User: The target is a DUF5071 domain-containing protein from Planctomycetia: MTIDDDLIIRSKFDCEKVDRLIQRGYPAVAAHIPNMFQWLQDMNWPVAKKLAPFLLSIGEPICPEIRRVFDGDDPIWKYWVIVVLLTQLPPELVQPFRPDLERLATSPTPAEQAELLDEAAADLLDQLDSAPN

The starting minibinder is: MSALDEFTDFLVRYLEEHRLRVPGPDTRVQSREAIRELLKESEPMMVEVIRKAKSPEERERLKKKFSRQTLAKDPGLIAPPEQ

Computed backbone of the complex, before any changes:
């Protein structure tokens, strides 16, 4: 799988490009997953609203990119990944992120707290703990 | 007041308070109506999250968070749209 320059999203308003990515589907667009994640930095962008359900439909193959977001330094991006992806992925795919969520919920940095990551992480942990046994 | 109108009012005040003061031509916040129309057309997730807030305190924290996010991720709201 390689990058197709014609499928790189370059504008927050280019929903036609998103439609073309969705039409090609996974696994054909696997190389584009990192680029699609860049556009989740702000869920107010029209492309982000269309991308999130598509990324969810891919499932486990998006998890390496979720890990890269959590290893980075952008708390706004982390907030949206929690709220629009991790809350909706199968719980077994979310379990590897539990240590990150526990740290956010209990020991957030000031920047993370300002972006409400502690609250979002705590809510997700409650959701995971409420799953049927 | 709708969550869209409430957030628009909050965001306009936030952007006005956080713009830099500079000599000469300044960066102006787009009009309230222009910002409202941009938000209305995009149907943004942040307005839905604000609408679903479980307390007035959470609602205020969310409005402040999303205003900071807007300034960080979409600085074009500070300048007039290009023709």

How does it sit?

Advisor: All structures and binding effects here are computed, not measured. Binder residues 42 to 46, running from the end of helix 2 into helix 3, meet the target's Asn44, Lys49 and Trp80. The binder's helix 4 lies across the target's Ile76, Tyr79, Trp80 and Leu116, with Arg61 forming a salt bridge to target Glu119, and Lys65 and Arg68 to target Glu115.

User: What does Met46Ser do to the binder?

Advisor: The mutant ranks far higher and becomes the best design so far. At the start of helix 3, methionine rests against target Asn44 and Trp80. Serine gives up that packing, keeps the backbone hydrogen bond to Asn44 and adds one from its side chain. Binder Glu43 and Met45 also gain contact with Asn44, though Glu43 loses its salt bridge and Gln69 its hydrogen bonds. A small polar residue probably lets this segment settle around the asparagine.

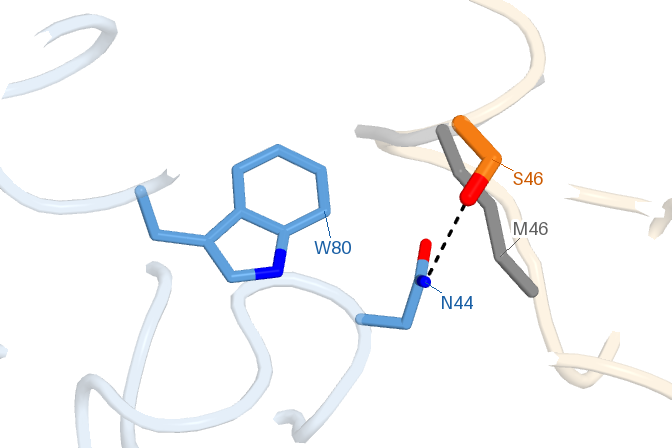
Met46Ser beside target Asn44 and Trp80, with the old side chain gray, the new one orange and target residues blue. Dashes in these pictures mark polar contacts in a single prediction; a bond that most other predictions lack is treated as absent in the text.

User: With Ser46 in place, what about Lys65Gly in helix 4?

Advisor: It is predicted to bind far worse, with no reliable placement. Lysine lies along target Tyr79, Glu115 and Leu116, making a salt bridge and hydrogen bond with Glu115. Glycine has no side chain for this and may also weaken the helix.

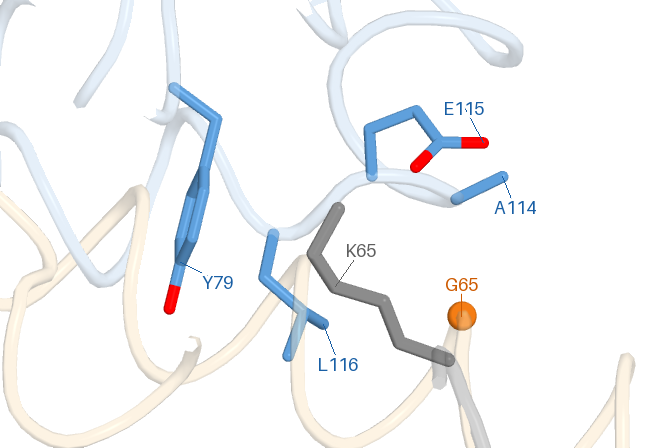
Lys65Gly laid onto the earlier pose, near target Tyr79, Glu115 and Leu116.

User: And Met45Arg in helix 3?

Advisor: This ranks far lower. Methionine nestles against target Met43, Asn44 and Trp80, and its backbone bonds to Asn44. With arginine the binder sits differently and the residue finds no lasting partner, suggesting that this largely nonpolar patch resists a charge.

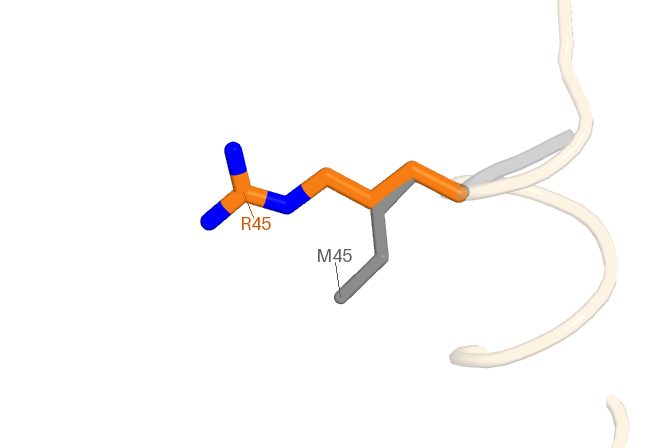
Met45Arg, with the old binder laid onto the new pose and no target residue close enough to draw.

User: How does Lys65His fare?

Advisor: Predicted binding is far worse. Histidine still touches target Tyr79, Glu115 and Leu116 but loses the polar bonds to Glu115, while binder Arg61 and Leu62 come off Leu116. The short, rigid ring may fit poorly where a flexible chain lay.

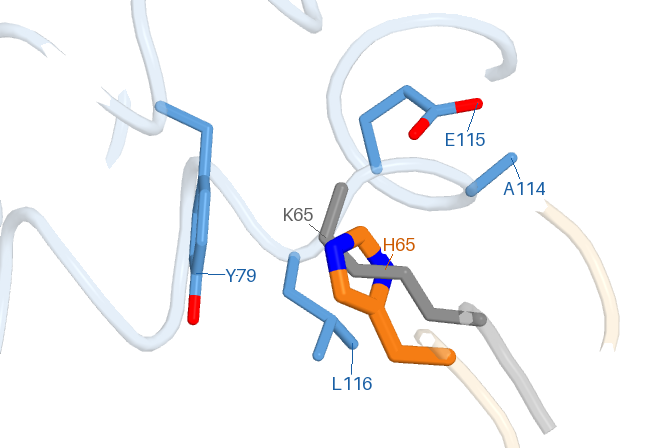
Lys65His among target Tyr79, Glu115 and Leu116.

User: What happens with Pro44Glu?

Advisor: The mutant ranks far lower, and its position on the target is uncertain. Proline opens helix 3 and leans on target Asn44. Its ring restricts the backbone, so glutamate may loosen the segment that meets the asparagine.

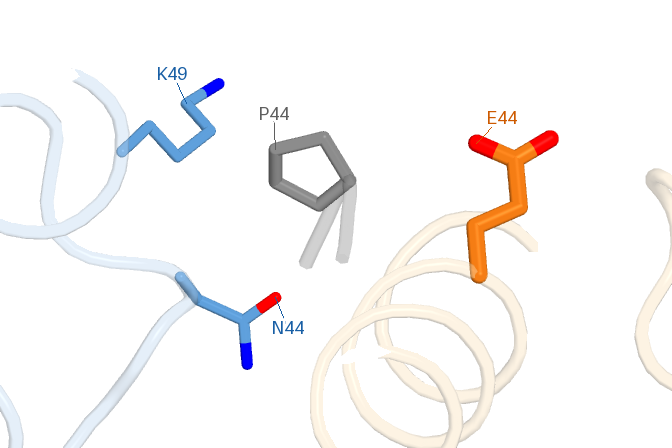
Pro44Glu laid onto the earlier pose, near target Asn44 and Lys49.

User: And Pro44Ala?

Advisor: Alanine is also predicted to bind far worse, without a dependable pose. Since a small neutral residue fares like an acidic one, losing proline's shape is a likelier cause than charge.

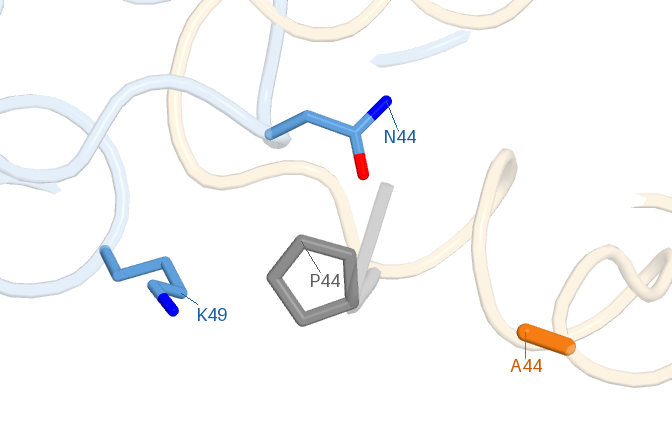
Pro44Ala laid onto the earlier pose, near target Asn44 and Lys49.

User: What about Met45Glu?

Advisor: It ranks lower. The pose changes, and glutamate holds none of methionine's contacts with target Met43, Asn44 and Trp80. Both charges do poorly here, which points to a need for a nonpolar side chain.

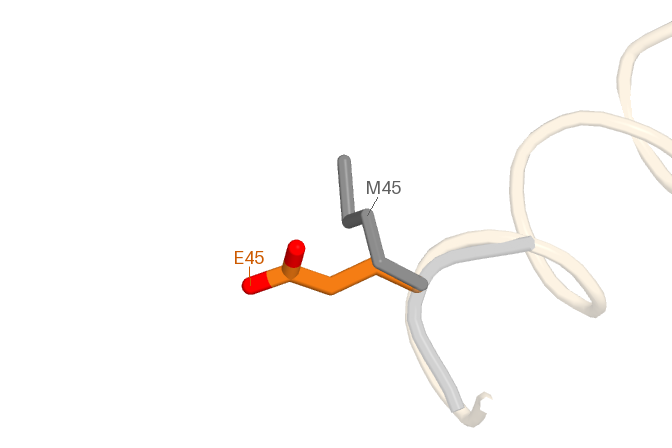
Met45Glu, with the old binder laid onto the new pose and no target residue close enough to draw.

User: What does Glu43Leu do, in the loop before helix 3?

Advisor: This mutant is predicted to bind far better and is now the best design so far. Glutamate touches and hydrogen-bonds to target Asn44, whereas leucine only rests against it. Binder Pro44 leaves Asn44, and Lys65 loses target Tyr79 and its salt bridge to Glu115. The contacts don't explain the gain, though an uncharged side chain may cost less to withdraw from water.

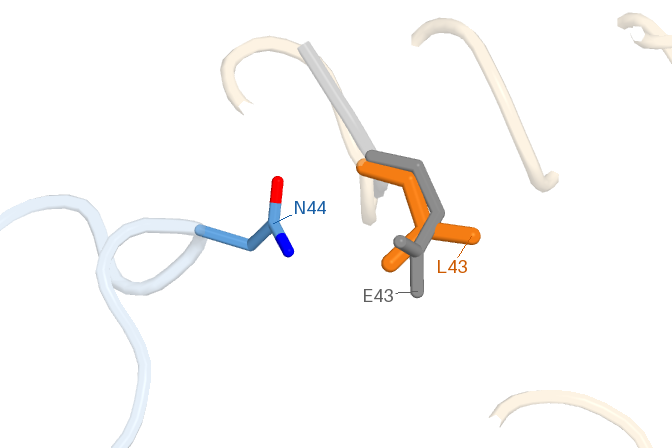
Glu43Leu beside target Asn44.

User: With Ser46 and Leu43 carried forward, how about Glu58Arg in helix 4?

Advisor: The ranking is about the same, so the edit is not kept. Glutamate sits near the similarly charged target Glu119 and Asp123. Arginine touches Glu119 and forms a salt bridge with Asp123, while binder Arg61 loses its packing against Glu119 and Lys65 regains its lost contacts. The better charge match brings no clear benefit, perhaps because water screens these charges.

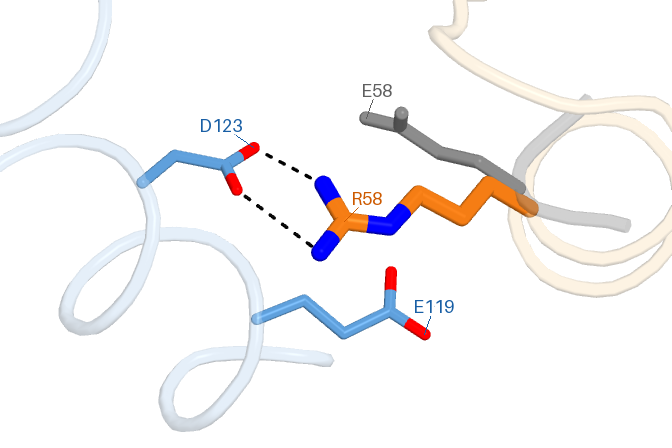
Glu58Arg near target Glu119 and Asp123.

User: And Arg61Tyr, a turn along that helix?

Advisor: That ranks far lower. Arginine lies against target Leu116 and Glu119 and pairs with the latter's charge. Tyrosine touches Ala114 and Leu116 instead, and binder Lys65 trades its hydrogen bond to the Glu115 backbone for a salt bridge. The bulky ring may shift how the helix sits.

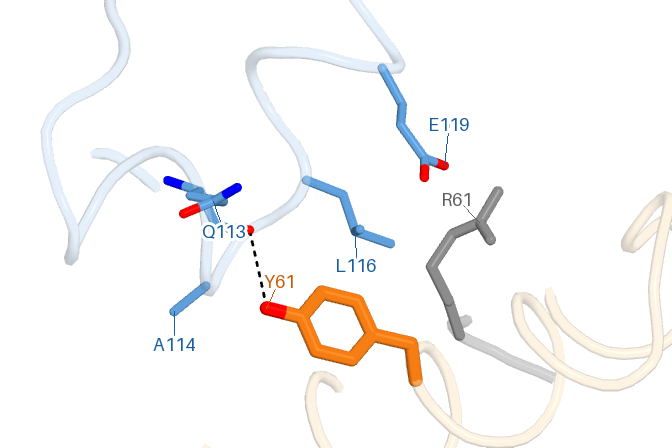
Arg61Tyr near target Ala114, Leu116 and Glu119.

User: What about Lys65Met?

Advisor: Predicted binding is essentially unchanged, and lysine stays. Methionine loses the hydrogen bond to the backbone of target Glu115, keeps touching Glu115 and Leu116, and reaches Tyr79. Alongside glycine and histidine, tested before Leu43 came in, this suggests that a long, flexible chain matters more than charge.

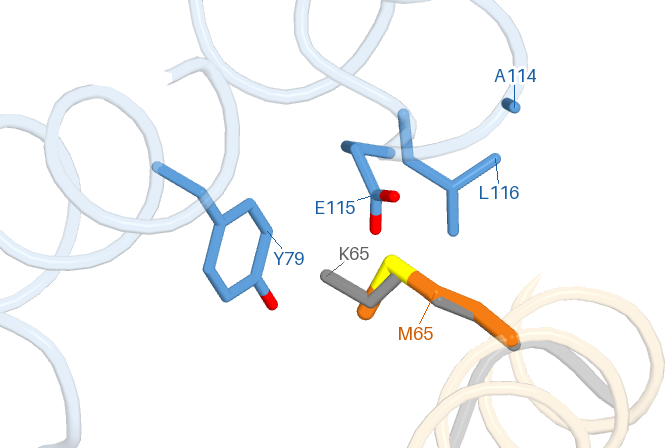
Lys65Met among target Tyr79, Glu115 and Leu116.

User: How does Glu58Trp do?

Advisor: It ranks far lower, with no trustworthy pose. Tryptophan removes the negative charge near target Glu119 and Asp123, but so does arginine. A large, rigid ring probably suits this acidic spot poorly.

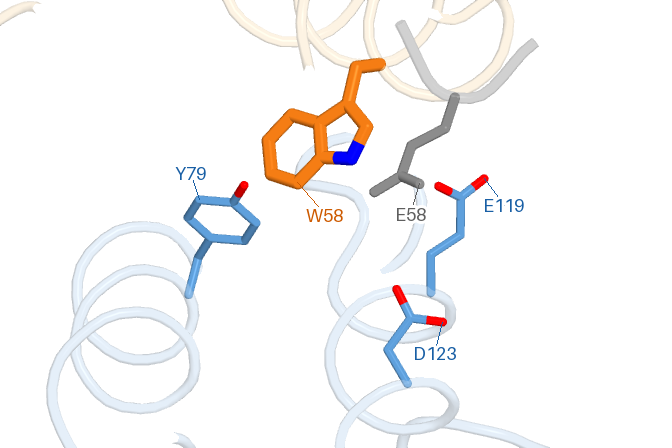
Glu58Trp laid onto the earlier pose, near target Tyr79, Glu119 and Asp123.

User: And Val49Lys in helix 3?

Advisor: The mutant is predicted to bind far worse and cannot be placed with confidence. Valine sits against target Trp80, and a long, charged lysine likely disrupts that hydrophobic contact.

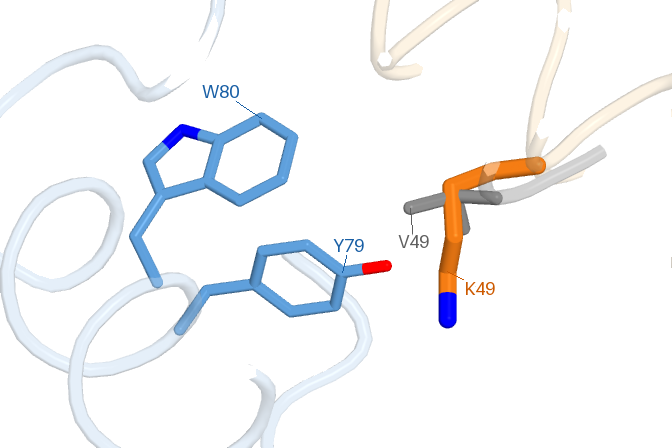
Val49Lys near target Tyr79 and Trp80.

User: What does Arg68Phe do in helix 4?

Advisor: It ranks lower. Arginine hydrogen-bonds to the backbone of target Ala114 and forms a salt bridge with Glu115. Phenylalanine can do neither and makes no consistent contact. Binder Lys65 picks up target Tyr79 and a salt bridge to Glu115, apparently too little to compensate.

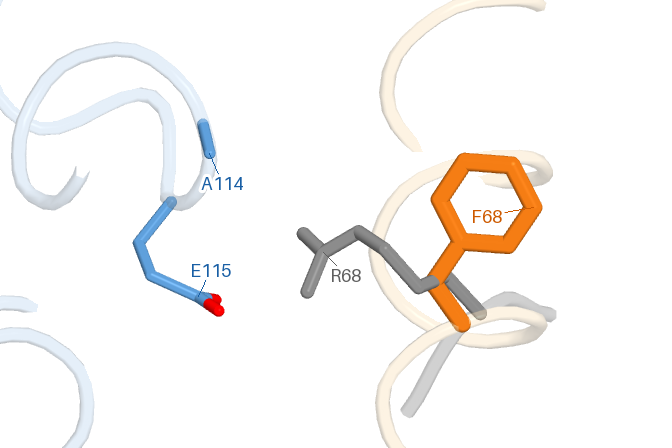
Arg68Phe near target Ala114 and Glu115.

User: What about Leu43Lys?

Advisor: A far lower ranking follows. Leucine's contact with target Asn44 gives way to a backbone hydrogen bond to target Lys49. Helix 4's contacts shift too: binder Lys65 and Phe66 gain target Tyr79, while Gln69 loses its bond to Glu115 and Lys73 its salt bridge to Asp42. Leucine outranks both glutamate and lysine, so this position seems to prefer a nonpolar residue.

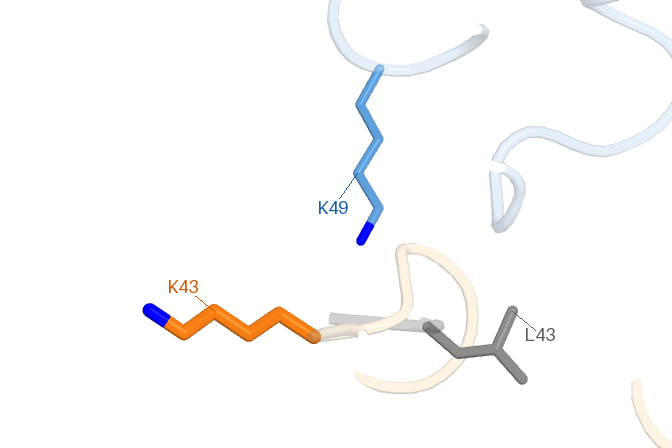
Leu43Lys near target Lys49, with the old binder laid onto the new pose.

User: And Arg61Leu?

Advisor: It ranks about level, and arginine stays. Leucine keeps the contact with target Leu116 but gives up Glu119. The salt bridge therefore looks dispensable, and tyrosine's drop more likely reflects its shape.

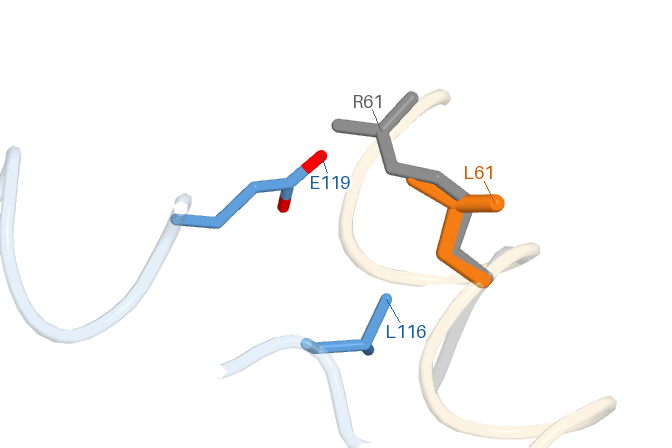
Arg61Leu near target Leu116 and Glu119.

User: What does Gly76Glu do, in the loop after helix 4?

Advisor: There is little change in predicted binding, so glycine remains. It has no regular target partner, whereas glutamate forms a salt bridge with target Lys12. Binder Lys65 also gains target Tyr79 and loses its bond to the Glu115 backbone. The new charge pair may be too exposed to add much.

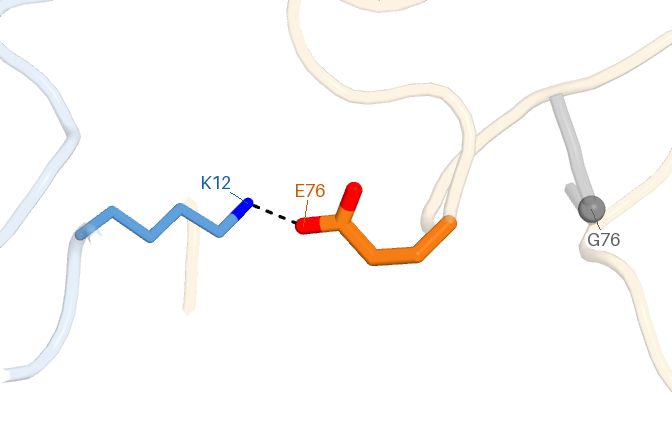
Gly76Glu near target Lys12, with the old binder laid onto the new pose.

User: Which design is best overall?

Advisor: The one carrying Met46Ser and Glu43Leu ranks far higher than the start and has a confidently predicted interface: MSALDEFTDFLVRYLEEHRLRVPGPDTRVQSREAIRELLKESLPMSVEVIRKAKSPEERERLKKKFSRQTLAKDPGLIAPPEQ

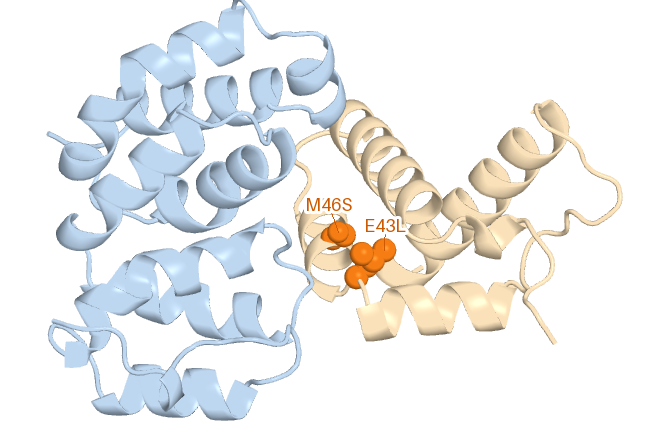
The final complex, with the target pale blue, the binder pale orange and the changed side chains as orange spheres.

User: What does this target want from a binder?

Advisor: The predictions favor a close fit around target Asn44 and Trp80. On the binder, that means nonpolar Leu43, backbone-shaping Pro44, hydrophobic Met45 and Val49, and a small hydrogen-bonding Ser46. Along helix 4, they favor aliphatic chains against target Leu116: arginine or leucine at 61, and lysine or methionine at 65. Arg68 supplies useful polar bonds to target Ala114 and Glu115. Binder Leu62, Phe66, Gln69 and Lys73 complete the interface but are untested.

They argue against charges at binder positions 43 and 45, lysine at 49, replacing Pro44, glycine at 65, and the aromatic rings tried at 58, 61, 65 and 68. Extra salt bridges from 58 or 76 bring no clear predicted gain.